# Mutating a minibinder against a family 16 glycoside hydrolase

The target, a glycoside hydrolase family 16 protein from Pseudomonadota (possibly one domain of it): MEFKLTDTCEQTFSSGGIISKDRYGFGYFEVSMRIASIPAVDNAFWLTTGDHYEIDVVESFYPSIATSALHQWAPPPGSTKSVVSTAVKTKVDLSQDFHDYGVLWTPKEMVFAVDGEPYVALRTEGYAKQKAAVRLTNILVPWSGKVPNDVRGNGTVFRGLRIFQLQD

The starting 85-residue minibinder: MPFKLIFSKEGYELVFPSKNGGSSEVKKKEVEELSEEEIEKEVEEAKKKMEKFLKKAIKKFGLEEDIDVKIPEAEVIDDEDIEIE

Modelled complex:
């Protein structure tokens, strides 16, 4: 879809994040992120595969929630169906500093990690076999927490994306 | 199975432009220009952290896939490989 700018709308094109131009296969995907200090923001590092899976490496919510998930999208593009979703509540405020979020994605399993600590493993043989685009996003989700009166200038910071791509 | 490291030196800030939110604006975070030596150091740190993670994951969950823990090569990519959506 191409976004068209006009005199009154030339600043309306939406940018909710970043997507990689290349696609990457099985491997360990990790990014350093400092989440927004806004309860209702979904701070996300996620992958979308060519066979229509969504791998949420992390969806994090201020101050201490990190969730990870695998979702299946119907082909052609249509409704999604959650395969697995899990969460961890950290003991620290994730907005106070950068933390590392990662997934080991192999032909047989996914292992999700926060700050290098593996916290959940999924058997994924038969799912998510095609290369993925990497996505870094945030979005205000009003039902997920208290929304401040003014969120201008607050945000999420990502850095140091690293992909340890498995070689045949 | 060995790994190849693809490493981005870039940072990005996703900032809400309006009082009530809206779609985030992407700002390329000004990253202090790192020397080649500094980049090499960050790459080595990333390799060490990954090897440590793998050992923990194997110990905690086991792994069905036969994975080589050592990571021999790294590639640093430019931000031109990243598209703002």
């Amino acid at each position: 879809m191409e976004f068209k700018l006009t005199d009154t709308c030339e600043q309306t094109f939406s940018s909710g994040g970043i997507i990689s131009k290349d696609r990457y296969g099985f491997g360990y995907f990790e990014v350093s992120m400092r989440i927004a200090s806004i309860p209702a923001v979904d701070n996300a590092f996620w992958l979308t595969t060519g066979d229509h899976y969504e791998i949420d490496v992390v969806e994090s919510f201020y101050p201490s929630i990190a969730t990870s998930a695998l979702h299946q999208w119907a082909p052609p593009p249509g409704s999604t169906k959650s395969v697995v979703s899990t969460a961890v509540k950290t003991k620290v405020d994730l907005s106070q500093d950068f933390h590392d979020y990662g997934v080991l994605w192999t032909p047989k399993e996914m292992v999700f990690a926060v700050d290098g600590e593996p916290y959940v493993a999924l058997r994924t043989e038969g799912y998510a076999k095609q290369k993925a685009a990497v996505r870094l996003t945030n979005i205000l989700v009003p039902w997920s927490g208290k929304v401040p009166n003014d969120v201008r200038g607050n945000g999420t910071v990502f850095r140091g994306l690293r992909i340890f791509q498995l070689q045949d | 199975m060995p790994f190849k490291l693809i490493f981005s030196k870039e940072g990005y800030e996703l900032v809400f432009p309006s009082k009530n939110g809206g779609s985030s604006e992407v700002k390329k975070k000004e990253v202090e220009e790192l020397s080649e030596e500094e980049i090499e150091k960050e790459v080595e740190e990333a390799k060490k952290k990954m090897e440590k993670f793998l050992k923990k994951a194997i110990k905690k969950f086991g792994l069905e896939e036969d994975i080589d823990v050592k990571i021999p090569e790294a590639e640093v990519i430019d931000d031109e490989d990243i598209e703002i959506e």

The site is built largely of target strands. The binder's first two strands run along target T156 to Q167, its helix covers a patch around target Y28 and P118, and its C-terminal strand pairs with target G17 to K21.

All structures and binding outcomes here are computational estimates, and none has been measured. Each round mutates the running best, initially the starting design. Mutated positions belong to the binder, and the residues they contact belong to the target.

## Round 1: E85L

The way I see it, E85L is a non-event for predicted binding. The C-terminal glutamate forms a salt bridge with R135 and a backbone hydrogen bond with G17. Leucine keeps only the packing against I19, so those polar links seem dispensable. The starting design stays.

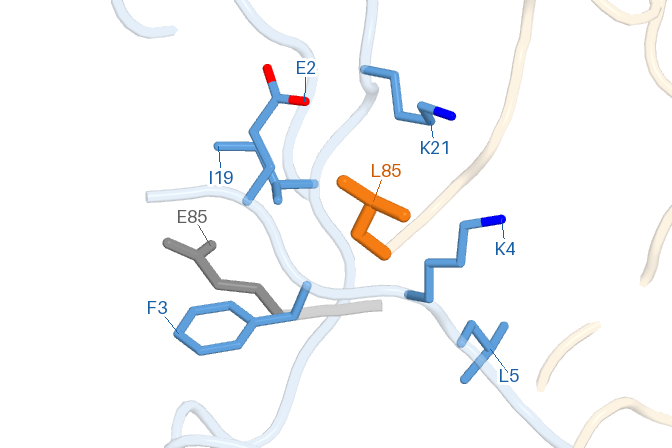
E85L near target I19 and K21, with the old side chain gray, the new one orange and target residues blue. Here and below, any dashes link polar atoms that lie close in one sampled model; the text follows the consensus of the predictions, so the two can differ.

## Round 2: G11V and Y12F

This pair may well bind as tightly as the running best, going by the prediction. In strand 2, valine reaches R159, which glycine only grazes, while phenylalanine preserves tyrosine's I18 contact and backbone pairing with F158. Binder E10 loses its backbone bond to G160. Neither mutation is kept.

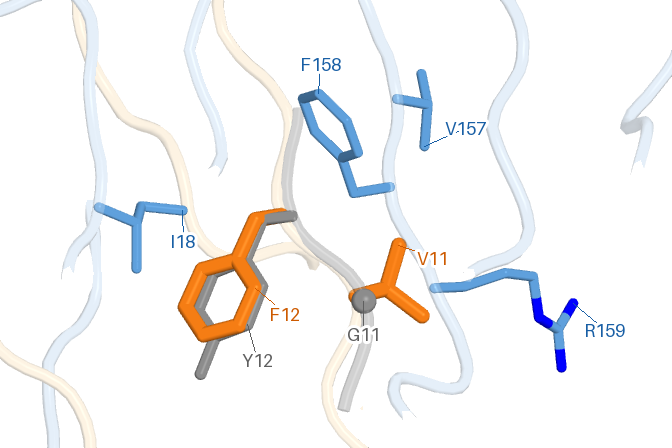
G11V and Y12F with target I18, F158 and R159.

## Round 3: I77L

The modelled interaction between the target and the I77L variant is essentially unaffected. This strand 4 position only brushes Y24, and leucine adds a faint touch on L161, probably too peripheral to matter. I77 stays.

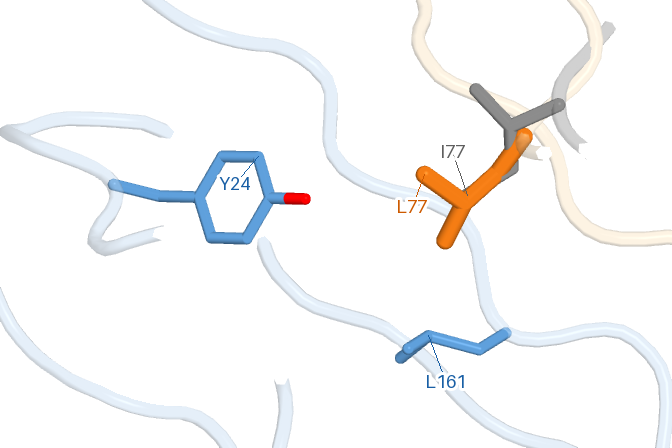
I77L beside target Y24 and L161.

## Round 4: E83H

Let's talk about E83H. It hardly changes predicted binding. In the C-terminal strand, glutamate pairs its backbone with I19 and leans on K21, whereas histidine only skims I18 and I19. The contacts don't explain why that costs so little. E83 stays.

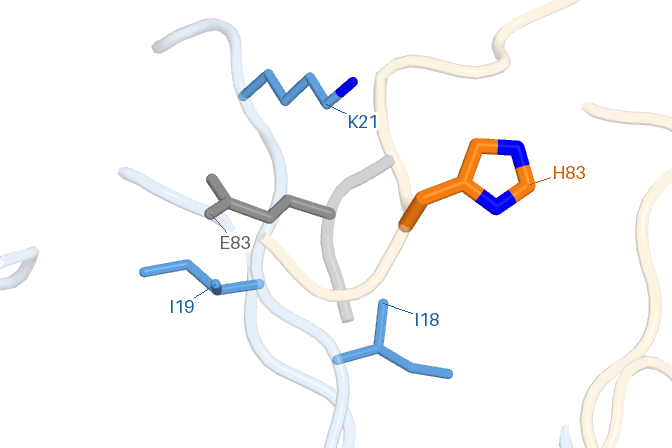
E83H with target I18, I19 and K21.

## Round 5: E13D and K60E

The binder with E13D and K60E is expected to bind about as avidly as the running best. The shorter aspartate in strand 2 pulls back from V157, and the charge reversal in the helix removes a hydrogen bond to the P118 backbone. Neither contact looks essential, and neither mutation is kept.

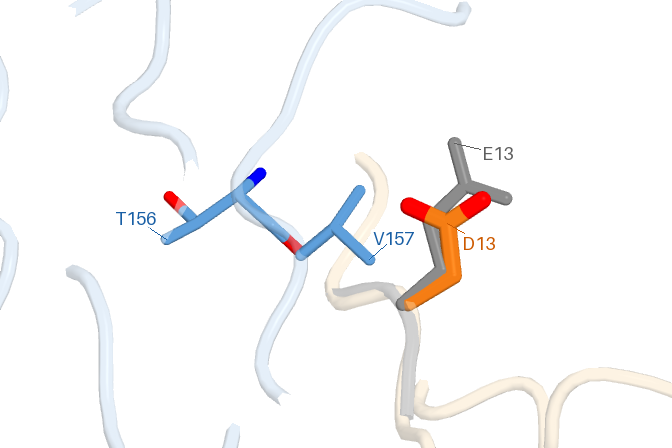
E13D beside target T156 and V157.

## Round 6: E64D

As I read the prediction, E64D makes little difference to binding. Shortening this loop residue trades a salt bridge with R123 for one with K108 and drops a backbone hydrogen bond to E109. One lysine or arginine partner may serve as well as another here. E64 stays.

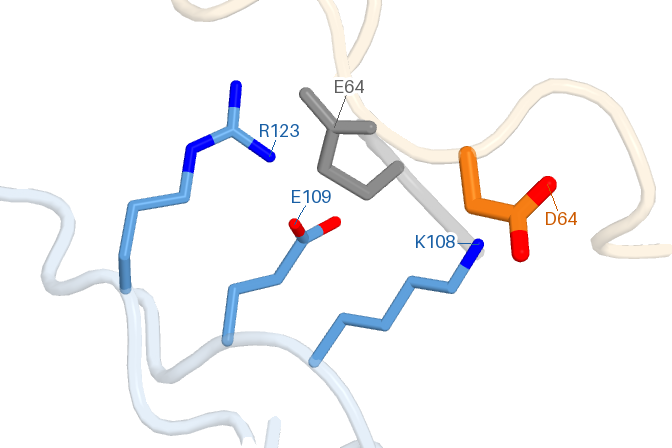
E64D with target K108, E109 and R123.

## Round 7: F53M

Taken alone, F53M is predicted to bind about as tightly as the running best. The helix's phenylalanine lies against Y28, L104, V111, A113 and P118, while methionine reaches Y28 and G116. Staying hydrophobic may be enough, despite the reduced packing. F53 stays.

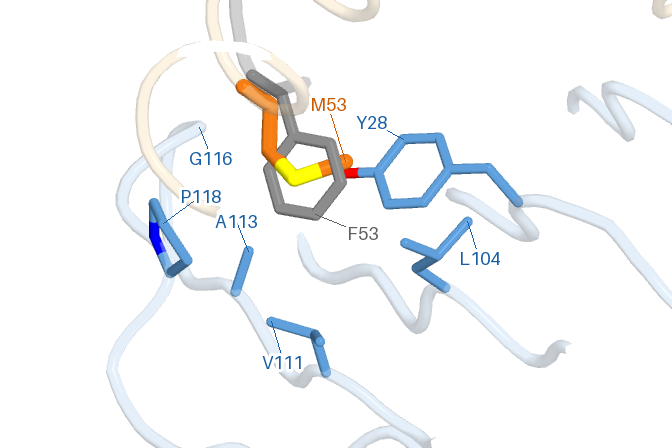
F53M among target Y28, L104, V111, G116 and P118.

## Round 8: I82F and E85L

The modelled interaction benefits from I82F with E85L. Isoleucine 82 touches I18 and S20, and the larger ring extends this to I19 and L161. L85 gives up the R135 salt bridge but keeps the G17 backbone bond and settles against G17, I18 and I19.

Fuller hydrophobic coverage is a plausible cause. E85L alone was neutral, which points toward F82 or the combination, though I82F is not tested separately. Both enter the running best.

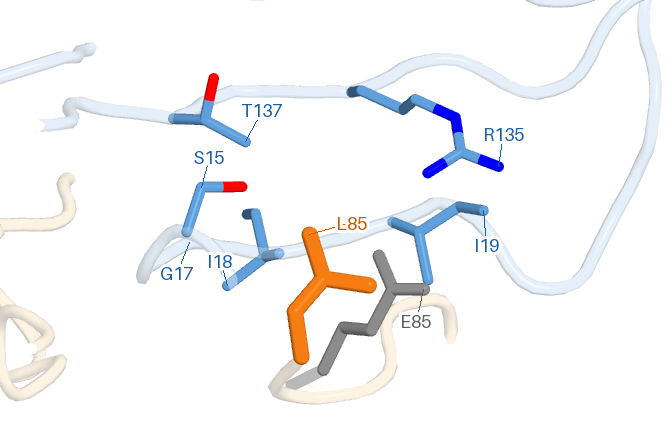
E85L with target G17, I18, I19 and R135.

## Round 9: E83D

Next is E83D, which leaves predicted binding about where it was. Aspartate retains the charge, the backbone pairing with I19 and the K21 contact, so the extra methylene seems unnecessary. The running best keeps E83.

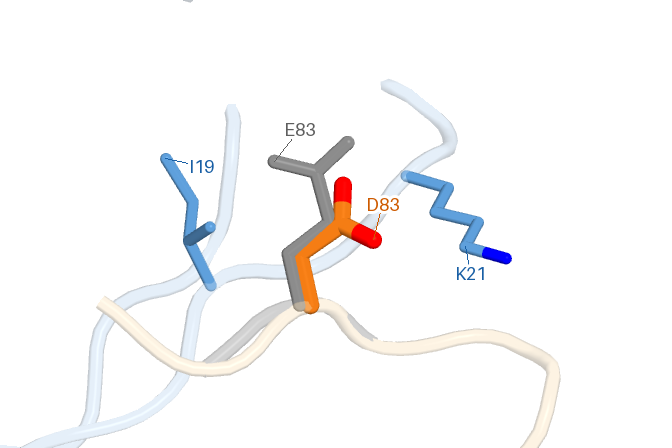
E83D beside target I19 and K21.

## Round 10: L5S and E83I

The binder with L5S and E83I should, by prediction, bind far less avidly than the running best. In strand 1, leucine lies across R162 and F164, but serine touches only F164. Isoleucine 83 keeps the backbone bond and adds packing on I19, while removing an acid beside K21. Either lost hydrophobic bulk or lost charge could contribute, and both mutations are dropped.

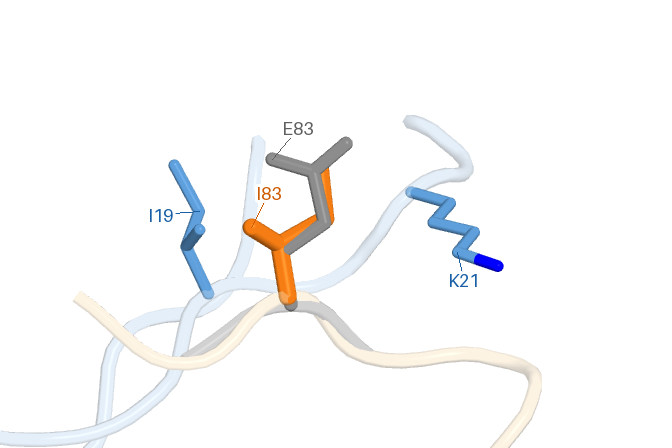
E83I beside target I19 and K21.

## Round 11: F16E and F53M

To my eye, F16E with F53M is a loss for predicted binding. F16, in strand 2, nestles against I38, V41, N138 and V151 and pairs its backbone with G153 and N154. Glutamate gives up nearly all of this, and M53 repeats its reduced packing.

Since F53M was neutral on the starting design, the likelier culprit is putting a charge into F16's largely nonpolar pocket. Neither is kept.

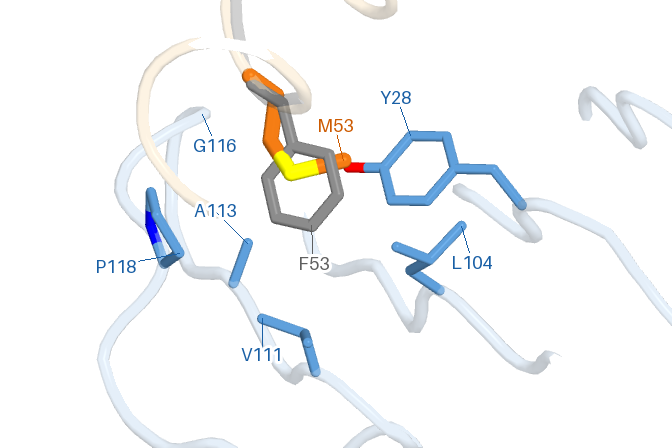
F53M with target Y28, V111, G116 and P118.

## Round 12: K19N

On its own, K19N may well match the running best in predicted affinity. This loop lysine rests on N149 and D150 and pairs its backbone with V151. Asparagine hydrogen-bonds to the N149 and V151 backbones, apparently an even trade. K19 stays.

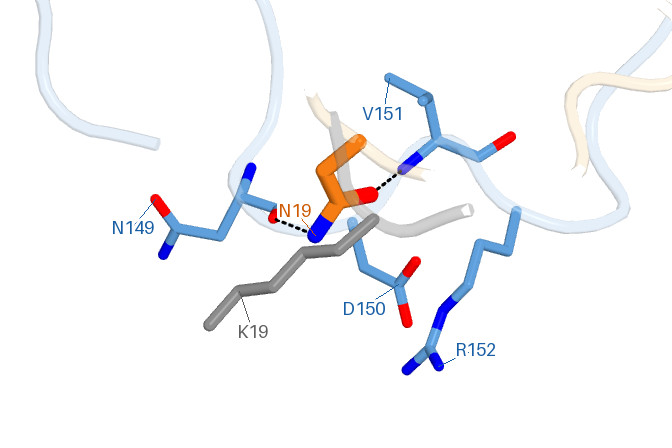
K19N along target N149, D150, V151 and R152.

## Round 13: M1R and F53H

The computed interaction suffers with M1R and F53H. At the N-terminus, arginine turns glancing contacts into packing on L166 and a hydrogen bond to the Q167 backbone. Histidine keeps Y28 and gains G116 and a hydrogen bond to E30, but leaves L104, V111, A113 and P118.

Methionine lost the same packing without penalty, so histidine's polarity is a suspect, although M1R cannot be cleared. Both are dropped.

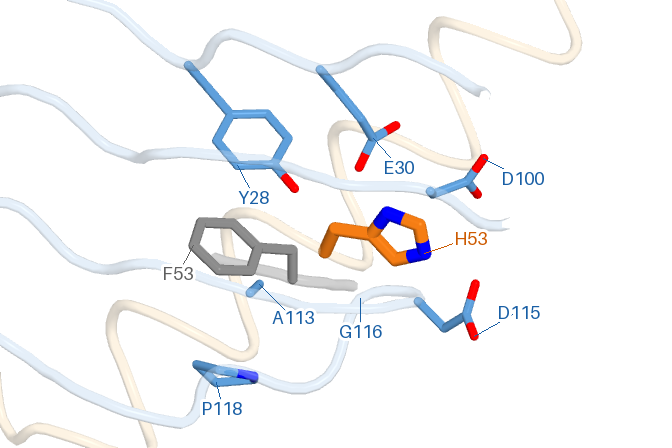
F53H with target Y28, E30, G116 and P118.

## Round 14: E10Y

Consider E10Y, which doesn't appreciably change predicted binding. Both side chains sit in a loop and barely reach R159 and G160, so the ring seems to find nothing to cover. Binder E10 stays.

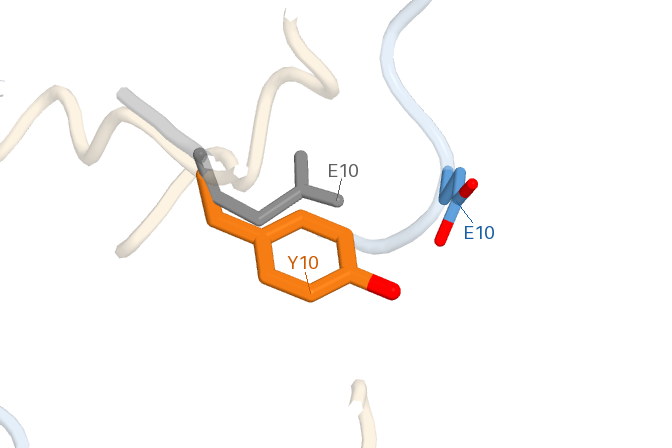
The binder's E10Y mutation, with the target's own E10 drawn.

## Round 15: L14H and E25N

The binder with L14H and E25N is expected to bind less avidly than the running best. In strand 2, histidine keeps most of leucine's contacts, including T137, N138 and F158, and hydrogen-bonds to the G16 backbone. Nearby, binder F16 loses its backbone bonds to G153 and N154.

Position 25, in strand 3, has no lasting target contact either way. A polar ring disturbing strand 2 is therefore a reasonable but unconfirmed explanation. Neither mutation is kept.

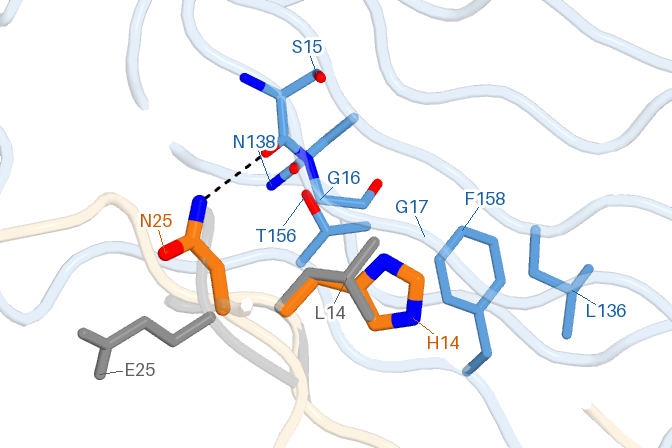
L14H and E25N, with target G16, G17, N138 and F158.

## Round 16: G11V

The way I see it, G11V is a gain for predicted binding. Valine packs against R159 where glycine offers almost nothing, and its branched side chain generally suits strands. The same contact brought no gain in round 2, so any benefit seems to depend on context: here Y12 is intact, and F82 and L85 are present. V11 joins the running best.

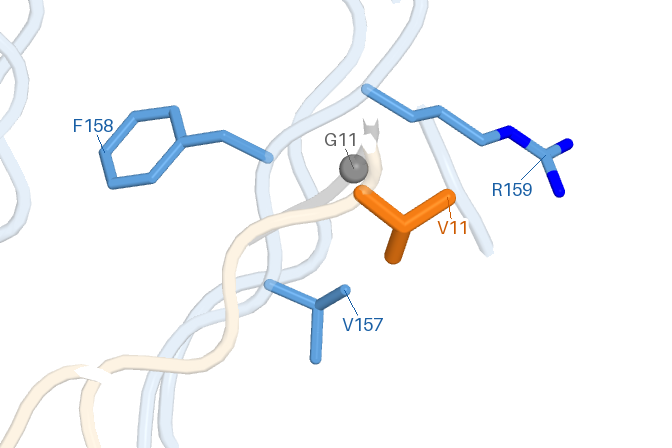
G11V with target V157, F158 and R159.

## Round 17: P17N and E83W

Together, P17N and E83W are predicted to bind far less tightly than the running best. Loop position 17 only grazes R152 with either residue. Tryptophan spreads over I18, I19, S20, V134, L136 and L161, but loses the I19 backbone bond and the K21 contact.

H83 lost those too without penalty, so they are an incomplete explanation. Tryptophan's bulk may displace the strand, or removing proline may loosen the loop. Both are dropped.

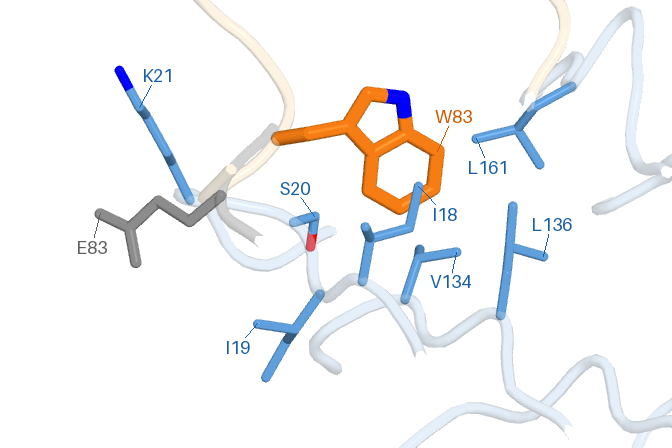
E83W with target I18, I19, K21, L136 and L161.

## The final design

The best design overall carries G11V, I82F and E85L and is predicted to bind far better than the start, with a confidently modelled interface.

Its sequence: MPFKLIFSKEVYELVFPSKNGGSSEVKKKEVEELSEEEIEKEVEEAKKKMEKFLKKAIKKFGLEEDIDVKIPEAEVIDDEDFEIL

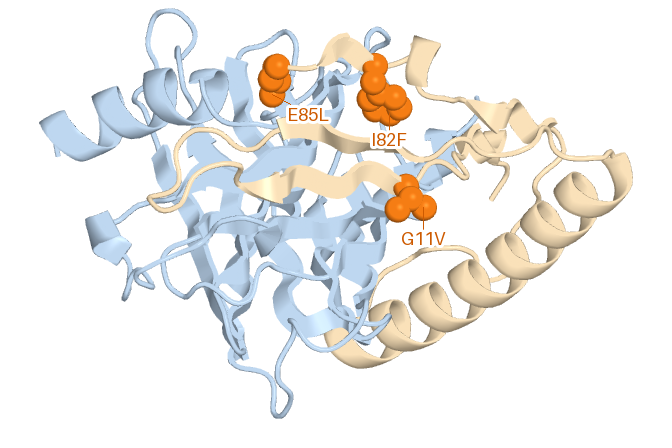
The final complex, with the target pale blue, the binder pale orange and the side chains changed from the start as orange spheres.

## What this target wants

The predictions favor strand pairing reinforced by hydrophobic side chains. On the binder, that means L5 over target R162 and F164, V11 against target R159, L14 beside target F158, and aromatic F16 in the pocket of target I38, V41 and V151. They also favor binder F82 and L85 together over target I18 and I19, and phenylalanine or methionine at binder position 53, facing target Y28.

Binder positions 10, 13, 19, 60, 64 and 77 tolerate the substitutions tried, and position 83 accepts glutamate, aspartate or histidine. The predictions argue against polar or charged replacements at binder positions 5, 14, 16 and 53, and against isoleucine or tryptophan at 83. Each of those warnings comes from a double mutant, so the blame on any single residue remains an inference.